# Fitting a nanobody to immunity protein Imm1

A phenylalanine sits on a helix of immunity protein Imm1 from Actinokineospora iranica, with aspartates nearby on either side. This patch and its neighbouring loops and strands form the site considered here.

Target sequence: MTTIKAFYREDGPDEGVTISTDAEAAALLGRVHADSVAFDCPLLVQMYVEGESPRATPEFGVGVDGDHGVLSYSGRGWKGLWASHNGADDDGDSIEYYYMGNGTPFPANCRIPYDDLVKAVQEFLLDGDRPASVTWQKIT

Starting nanobody, 114 residues: QVQLVETGGGLVQPGGSLRLSCTASGFTVSRKYMTWYRQAPGKQRELVAVINVSTGRANYTDSVRGRFTISRDNTKNMVYLQMNSLKPEDTAVYYCNVIYGSSWGQGTQVTVSS

The predicted pose of the binder on its target:
């Protein structure tokens, strides 16, 4: 198991959240889910492997919008930027997920169930590799 | 360059009302979700109200729901917070921002005391 550092809001001078267990991963996403519902706003969490250099750590994005969300991944030998794929054709629509006030657009066909987001974060916690339970598409 | 200017604070008695104003500039199109936060002395800054400026849809924390109203005027790039039925626990510096934004203005002081 690795340790993850996760960021989605400022919570004082040391704004990241440390995740070392499956229960902590589920609890963080539960807080993000509650915030996204309470404020009717899609939110984006950026996750990194703690103890790895900025150049070595994968970057794992987790967007939460109520009962659904999106994933993004880069690093660990996966060249380029990858996002979740729900099997639908690209219809040209996108949904913005907000990280620190900045909206990040994701194609609408990236949208997957919330429970799949939780499973993916728990897989990422194992070794920081791209979660195998997810179908991925290259965004470039 | 991001600039956030909050105005309209002041000293008011319990049960009173104030209307705060916010101008926000230097952002890109990501200003879709505008917010009011507050920070009481010795406490963390907390988000209290959110508006989707495109639709006008607003959401609130339970502590202010029914008493505070967030609104906007897109022609003036203004966001407002109407605060009614003010209580001493509403005493704080109030800030506007984009949702979970990291750049801050000076804020505007609201003090509710007899």
């Amino acid at each position: 198991m690795t340790t993850i550092k996760a960021f989605y809001r400022e919570d004082g001078p040391d704004e990241g959240v440390t995740i070392s267990t499956d229960a902590e991963a589920a609890a963080l996403l539960g807080r993000v889910h509650a915030d996204s519902v309470a404020f009717d706003c899609p939110l984006l969490v950026q996750m990194y492997v703690e103890g790895e250099s900025p150049r070595a750590t994968p970057e794992f994005g987790v967007g939460v919008d109520g009962d659904h969300g999106v994933l993004s991944y880069s690093g660990r030998g996966w060249k380029g930027l990858w996002a979740s794929h729900n099997g639908a054709d690209d219809d040209g629509d996108s949904i913005e997920y907000y990280y620190m006030g900045n909206g990040t657009p994701f194609p609408a066909n990236c949208r997957i169930p919330y429970d799949d987001l939780v499973k993916a974060v728990q897989e990422f916690l194992l070794d920081g590799d791209r979660p195998a339970s997810v179908t991925w598409q290259k965004i470039t | 360059q991001v600039q956030l200017v909050e105005t309209g604070g002041g000293l008011v008695q319990p049960g009173g009302s104030l209307r705060l104003s916010c101008t926000a500039s230097g952002f890109t199109v990501s200003r879709k979700y505008m917010t009011w936060y507050r920070q009481a002395p010795g406490k963390q800054r907390e988000l209290v109200a959110v508006i989707n400026v495109s639709t006008g849809r607003a959401n609130y924390t339970d502590s202010v729901r029914g008493r505070f109203t967030i609104s906007r005027d897109n022609t003036k790039n203004m966001v407002y917070l109407q605060m009614n039925s003010l209580k001493p626990e509403d005493t704080a510096v109030y800030y506007c921002n984009v949702i979970y934004g990291s750049s801050w203005g000076q804020g505007t002081q609201v003090t509710v005391s007899s």

Numbering runs sequentially along each chain, without an antibody scheme. Every mutation is in the nanobody, most of whose variability lies in the loops CDR1, CDR2 and CDR3. Each candidate is built on the running best and replaces it only by ranking higher. All structures and effects are computed predictions, and real binding may differ.

## 1. p.Tyr33Phe

This mutation removes the hydroxyl from Tyr33 in CDR1. The starting design has no reliable placement on the target, so the tyrosine has no assignable contacts. The prediction places the candidate below the running best. Its placement is also uncertain, leaving no contacts to explain the drop.

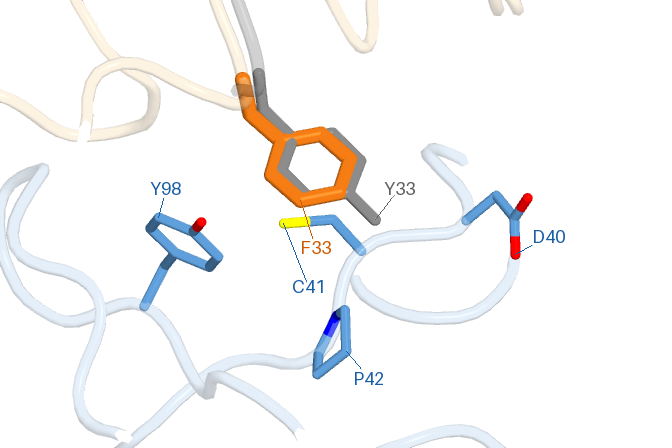
p.Tyr33Phe near target Asp40, Cys41 and Tyr98, with the old side chain gray, the new one orange and target residues blue. Throughout, dashed lines are the polar contacts of just the one model drawn; the description keeps to bonds found in a majority of the models.

## 2. p.Tyr33Ser

Here the same tyrosine gives up its ring but retains a hydroxyl. In the model, this seems to hurt binding. The complex remains unsettled, though the two results suggest that neither a ring nor a hydroxyl alone replaces tyrosine.

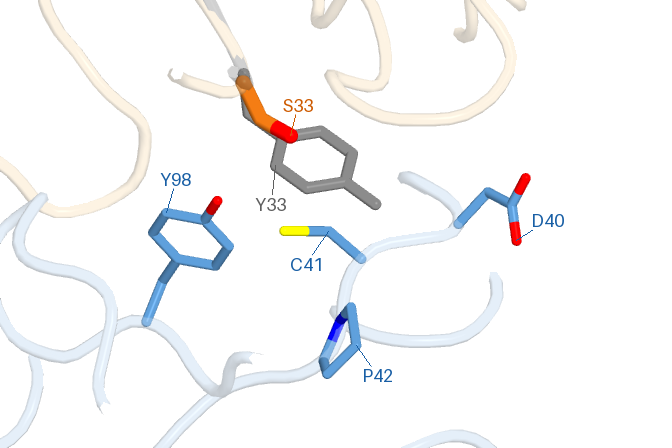
p.Tyr33Ser near target Asp40, Cys41 and Tyr98.

## 3. p.Ile99Met, p.Tyr100Met, p.Gly101Asp, p.Ser102Asp

Four CDR3 residues, none with established contacts, become two methionines and two aspartates. Together the substitutions reduce predicted affinity. No dependable complex emerges. Added negative charge may suit this acidic site poorly, but no single mutation can be blamed.

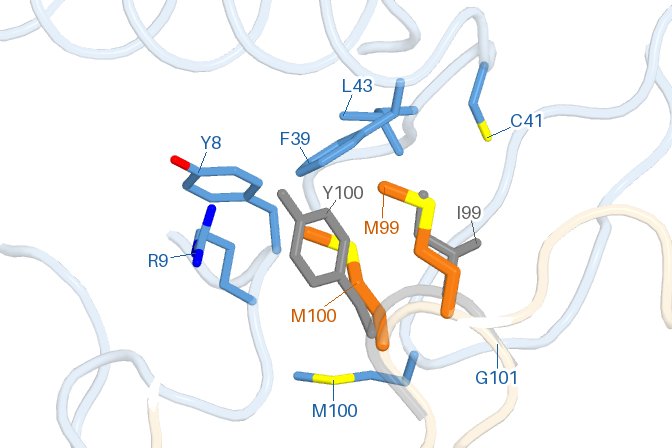
p.Tyr100Met and p.Ile99Met near target Tyr8, Phe39, Cys41 and Leu43.

## 4. p.Ser102Pro

Ser102 in CDR3, also without a known partner, becomes proline. The computed verdict is a gain, and the candidate becomes the running best. The nanobody now has a credible placement, with Pro102 against target Met100. Proline restricts backbone rotation and may hold CDR3 in a shape that fits the site.

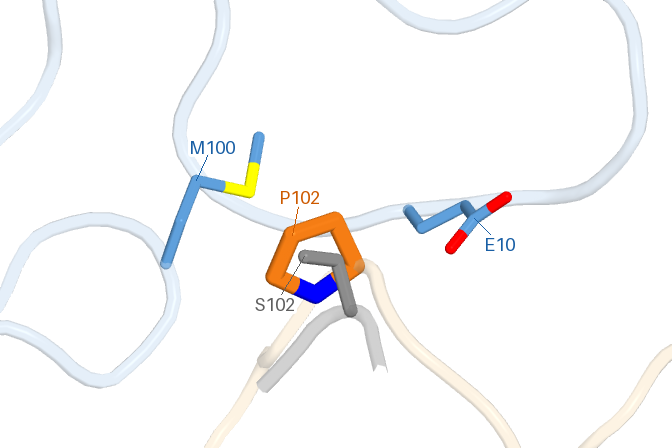
p.Ser102Pro with target Glu10 and Met100.

## 5. p.Gly101Arg

The nanobody's Gly101, in CDR3, grazes target Glu10, Met100 and Gly101. With arginine here, the candidate is predicted to fall below the running best.

Arg101 grazes only the latter two. Nanobody Val29 and Lys32 stop packing against target Asn102 and Tyr98, respectively, and Trp104 loses its hydrogen bond to target Glu10. The long side chain probably displaces the loop, disturbing contacts well beyond its own.

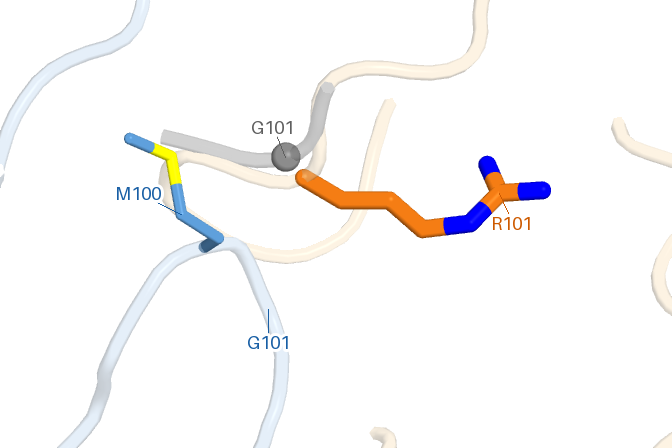
p.Gly101Arg with target Met100 and Gly101.

## 6. p.Tyr100Phe

Tyr100 in CDR3 rests against target Tyr8, Arg9 and Leu43 and hydrogen-bonds to target Asp35. Removing its hydroxyl seems to help modelled binding greatly, and Phe100 joins Pro102 in the running best.

The ring keeps its three packing partners, adds target Asp35 and Phe39, and the residue forms a main-chain hydrogen bond with target Glu10. Nanobody Lys32 gains a salt bridge to target Glu96, and Tyr37 packs and hydrogen-bonds with target Asp11. Meanwhile Ser30, Pro102 and Trp104 lose links to target Tyr98, Met100 and Glu10, respectively. The less polar ring apparently seats better, which outweighs the lost bonds.

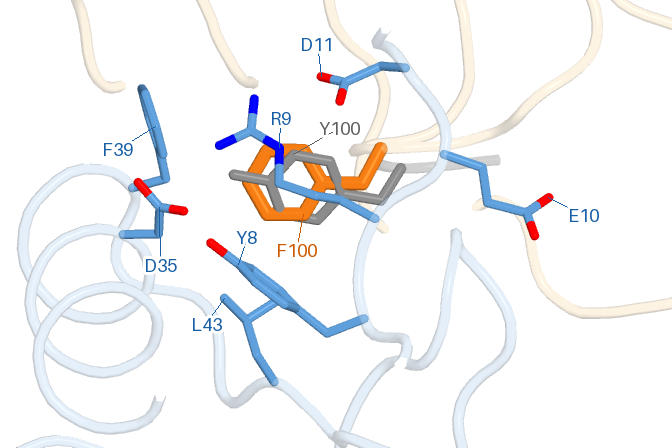
p.Tyr100Phe with target Tyr8, Arg9, Glu10, Asp35, Phe39 and Leu43.

## 7. p.Lys32Tyr

Lys32 in CDR1 forms the salt bridge to target Glu96 and both packs and hydrogen-bonds with target Tyr98. The tyrosine substitution lowers predicted affinity. Tyr32 instead lies against target Gly101 and Asn102, hydrogen-bonding to the latter, while nanobody Gln44 leaves target Pro13. The new contacts apparently do not repay the loss of the old ones.

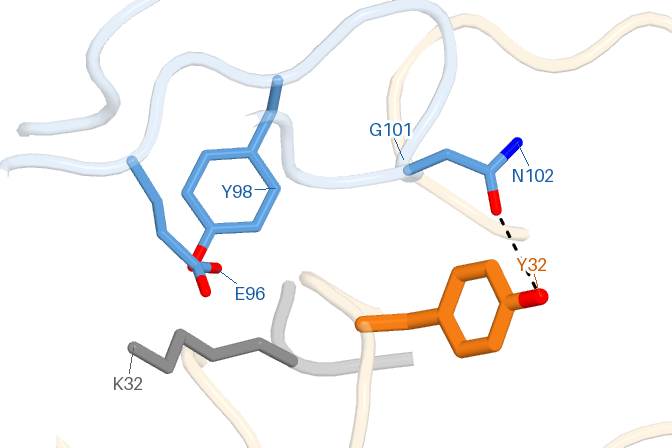
p.Lys32Tyr with target Glu96, Tyr98, Gly101 and Asn102.

## 8. p.Asn59Ile

Asn59, in the CDR2 region, lies against target Phe39 and is replaced by isoleucine. The computed verdict is a large loss. Ile59 still touches target Phe39 and also reaches Asp40. A hydrophobic side chain beside an aromatic ring is ordinarily favorable, and these contacts do not explain the result.

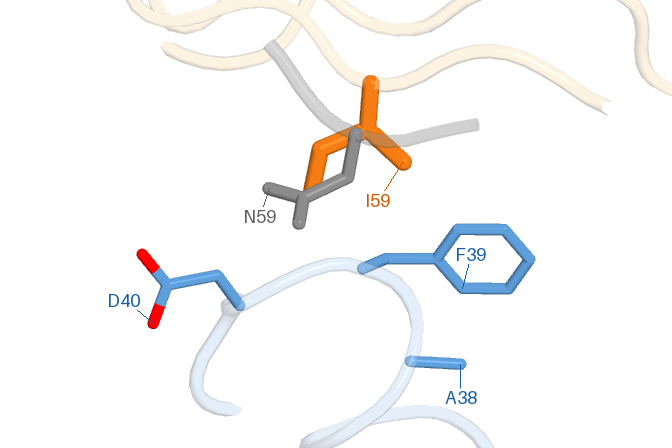
p.Asn59Ile with target Ala38, Phe39 and Asp40.

## 9. p.Val29Met, p.Tyr33Asn, p.Ile99Val, p.Gly101Ala

In CDR1, Val29 touches target Asn102, while Tyr33 packs against target Cys41 and Tyr98 and hydrogen-bonds to the backbone of target Asp40. In CDR3, Ile99 contacts target Phe39 and Cys41 and makes a main-chain hydrogen bond with target Gly101. The nanobody's own Gly101 brushes target Glu10, Asp11 and Met100.

The prediction puts this candidate far below the running best, with no reliable placement. Shrinking both Tyr33 and Ile99 could remove the packing around target Cys41, although the four effects cannot be separated.

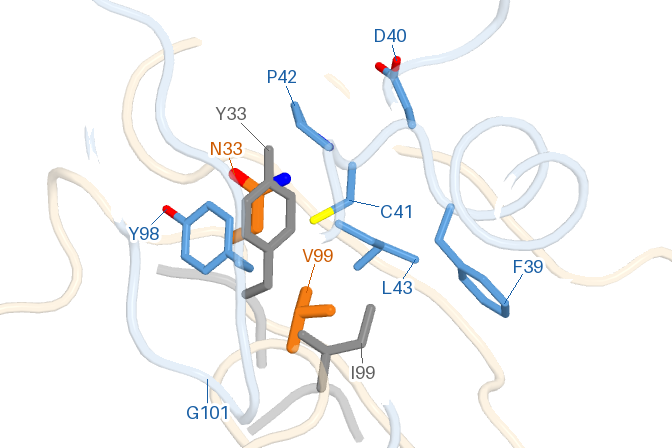
p.Tyr33Asn and p.Ile99Val near target Phe39, Asp40, Cys41 and Tyr98.

## 10. p.Val29Glu, p.Tyr33His, p.Val50Leu, p.Phe100Ile

Val29 and Tyr33 change again, along with Val50 in CDR2 and Phe100, both of which touch target Phe39. The set seems to hurt modelled binding severely, and the complex becomes uncertain. Altering both large aromatic residues is a plausible cause, but the added charge or bulkier leucine could contribute.

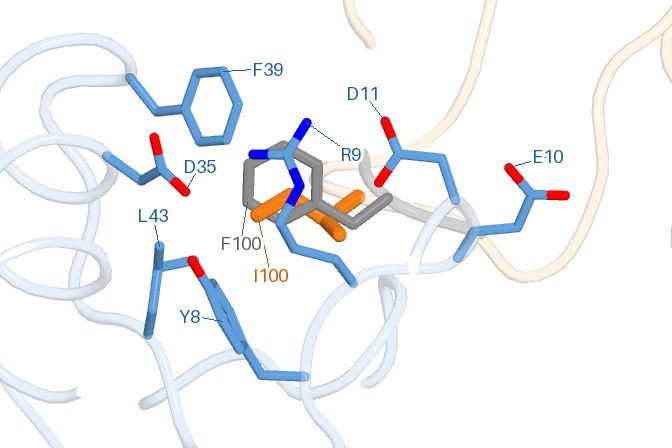
p.Phe100Ile near target Tyr8, Arg9, Asp35, Phe39 and Leu43.

## 11. p.Ser54Lys

Ser54 in CDR2 has no persistent target contact. Substituting lysine reduces predicted affinity. Lys54 finds no steady partner either, and the salt bridge between nanobody Lys32 and target Glu96 disappears. The effect is probably indirect.

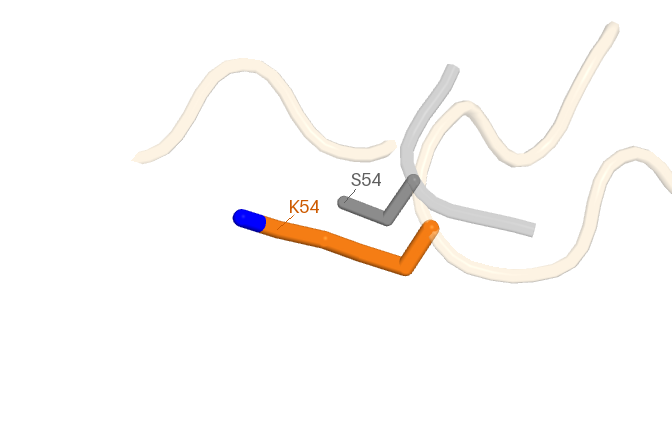
p.Ser54Lys, with no target residue close enough to draw.

## 12. p.Arg31Glu

Arg31 in CDR1 also lacks a steady partner, and glutamate reverses its charge. The computed verdict is a heavy loss, and the model can no longer place the nanobody reliably. No direct contact accounts for this. Repulsion from the acidic site or a change in CDR1 shape might.

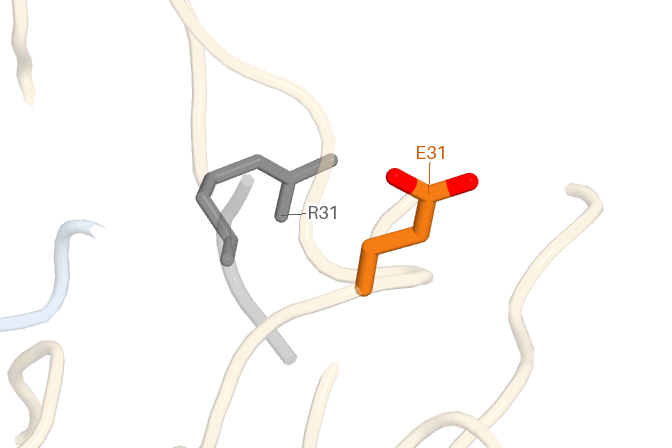
p.Arg31Glu overlaid on the earlier design's pose, with no target residue close enough to draw.

## 13. p.Phe100Met

Phe100, lodged among target Tyr8, Arg9, Asp35, Phe39 and Leu43, becomes methionine. The candidate is predicted to rank far below the running best, and no trustworthy complex remains. Methionine is hydrophobic but flexible, so this single mutation suggests that the position needs a flat, rigid ring.

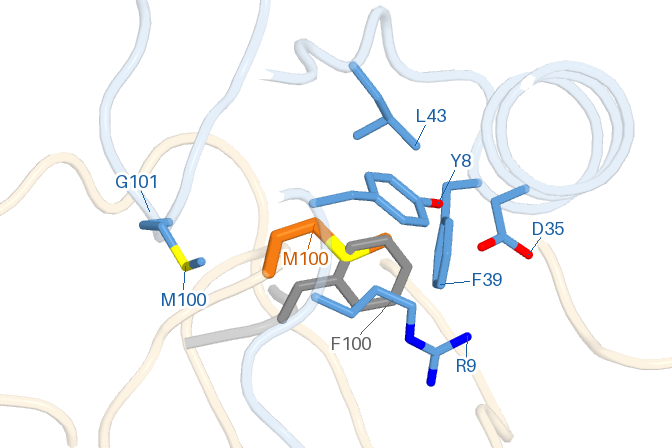
p.Phe100Met near target Tyr8, Arg9, Asp35, Phe39 and Leu43.

## 14. p.Lys32Tyr, p.Val53Pro, p.Ser54Lys, p.Asn59Ile

Lys32 engages target Glu96 and Tyr98, and Asn59 touches target Phe39, whereas Val53 and Ser54 in CDR2 have no steady partners. Changing all four seems to help modelled binding, and all are carried into the running best.

Tyr32 rests on target Gly101, Pro53 grazes target Tyr98, and Ile59 meets target Phe39 and Asp40. Lys54 remains unpaired. Nanobody Gln44 and Phe100 lose contact with target Pro13 and Tyr8, respectively. Three of these mutations rank worse alone, so their effects depend on context. Proline may reshape CDR2 to accommodate them, but it is never tested alone, and the credit belongs to the combination.

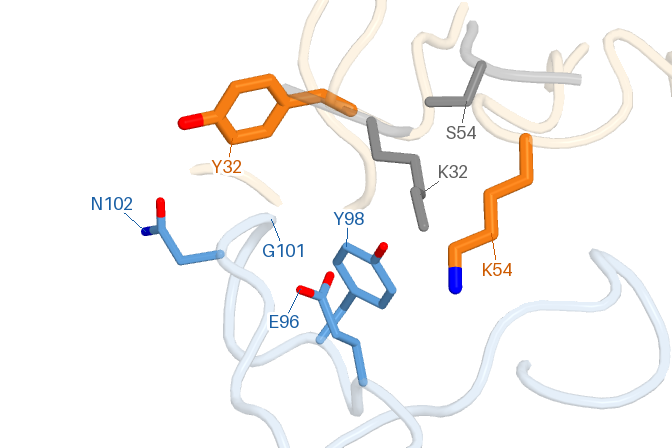
p.Lys32Tyr and p.Ser54Lys, shown with target Glu96, Tyr98, Gly101 and Asn102.

## 15. p.Tyr32Trp, p.Tyr33Val, p.Ile99His, p.Gly101Met

Tyr32 lies on target Gly101, Tyr33 and Ile99 share target Cys41, and nanobody Gly101 has only glancing contacts. These substitutions sharply reduce predicted affinity and leave the placement uncertain. Losing the Tyr33 ring, making position 99 polar or crowding positions 32 and 101 could each be responsible.

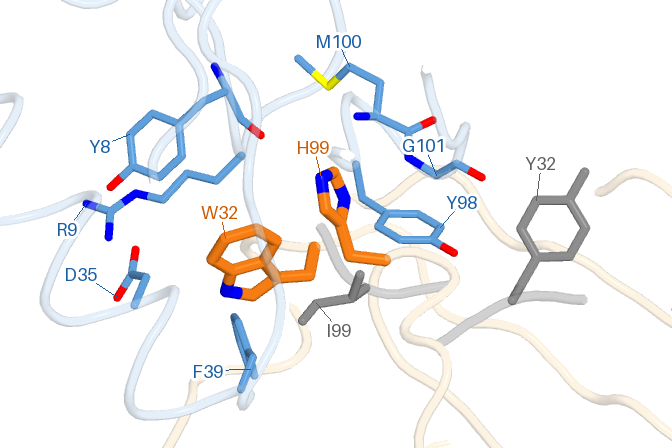
p.Ile99His and p.Tyr32Trp near target Phe39, Tyr98, Met100 and Gly101.

## 16. p.Tyr32Gly, p.Tyr33Val, p.Ile99Leu, p.Phe100Arg

This candidate alters the same three contact residues and also Phe100, which lies against target Arg9, Asp35, Phe39 and Leu43. The computed verdict is a large loss, with no dependable complex. Removing three aromatic rings probably strips away much of the packing, though individual contributions are unknown.

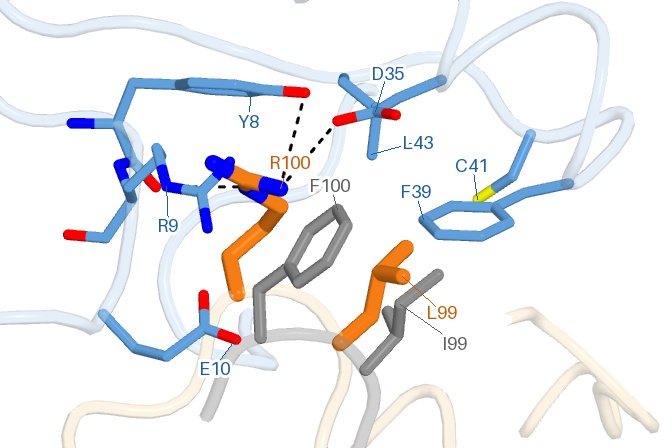
p.Phe100Arg and p.Ile99Leu near target Arg9, Asp35, Phe39, Cys41 and Leu43.

## 17. p.Ile99Ala

Ile99 packs against target Phe39 and Cys41 and bonds through its backbone to target Gly101. With alanine, the prediction falls far below the running best and the placement becomes unreliable. Alanine can make the same backbone bond, so the missing hydrophobic bulk is the likely cause.

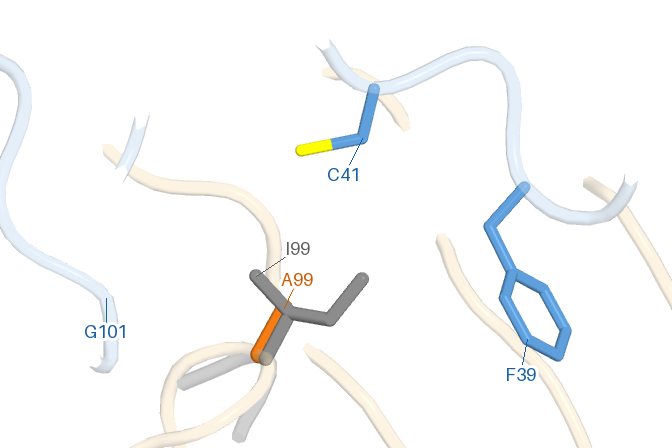
p.Ile99Ala overlaid on the earlier design's pose, with target Phe39, Cys41 and Gly101.

## 18. p.Tyr33Trp

Tyr33 packs against target Asp40, Cys41 and Tyr98 and hydrogen-bonds to the Asp40 backbone. Tryptophan seems to hurt modelled binding badly. It keeps those packing partners but lacks the hydrogen bond, and nanobody Val98 loses contact with target Gly101. Together with the phenylalanine and serine results, this suggests a need for a hydroxyl held at the reach of a tyrosine ring.

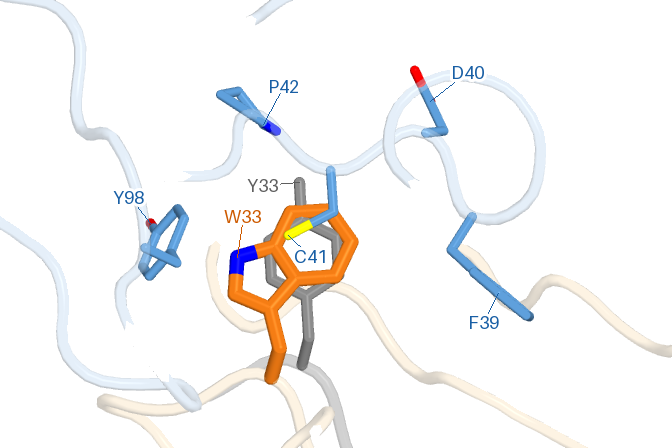
p.Tyr33Trp with target Asp40, Cys41, Pro42 and Tyr98.

## What the target favors

The best design overall is candidate 14, carrying p.Lys32Tyr, p.Val53Pro, p.Ser54Lys, p.Asn59Ile, p.Tyr100Phe and p.Ser102Pro. It ranks far above the start, and its interface is confidently predicted.

Final sequence: QVQLVETGGGLVQPGGSLRLSCTASGFTVSRYYMTWYRQAPGKQRELVAVINPKTGRAIYTDSVRGRFTISRDNTKNMVYLQMNSLKPEDTAVYYCNVIFGPSWGQGTQVTVSS

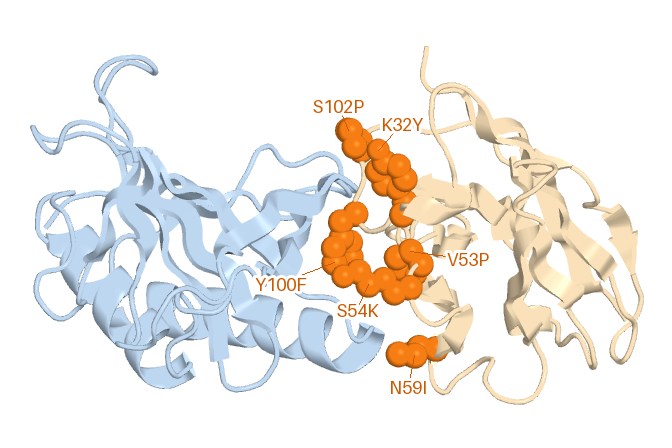
The final complex, with the target pale blue, the nanobody pale orange and side chains that differ from the start as orange spheres.

The predictions favor a hydrophobic surround for target Phe39, supplied by nanobody Leu47, Val50, Ile59, Ile99 and Phe100. They point most clearly to phenylalanine at 100, a bulky aliphatic side chain such as isoleucine at 99, and tyrosine at 33 to reach the target Asp40 backbone. Main-chain hydrogen bonds from positions 99 and 100 tie CDR3 to target Gly101 and Glu10.

Around this core, the model prefers glycine at 101 and proline at 102, which ends up against target Glu10. Framework Tyr37 and Trp104 cover target Asp11, while Tyr32 and Val98 meet target Gly101. Tyr32, Pro53, Lys54 and Ile59 are favored only as a group.

The predictions argue against shrinking position 99, replacing the side chain at 33 or the ring at 100, putting arginine at 101, or reversing the charge at 31.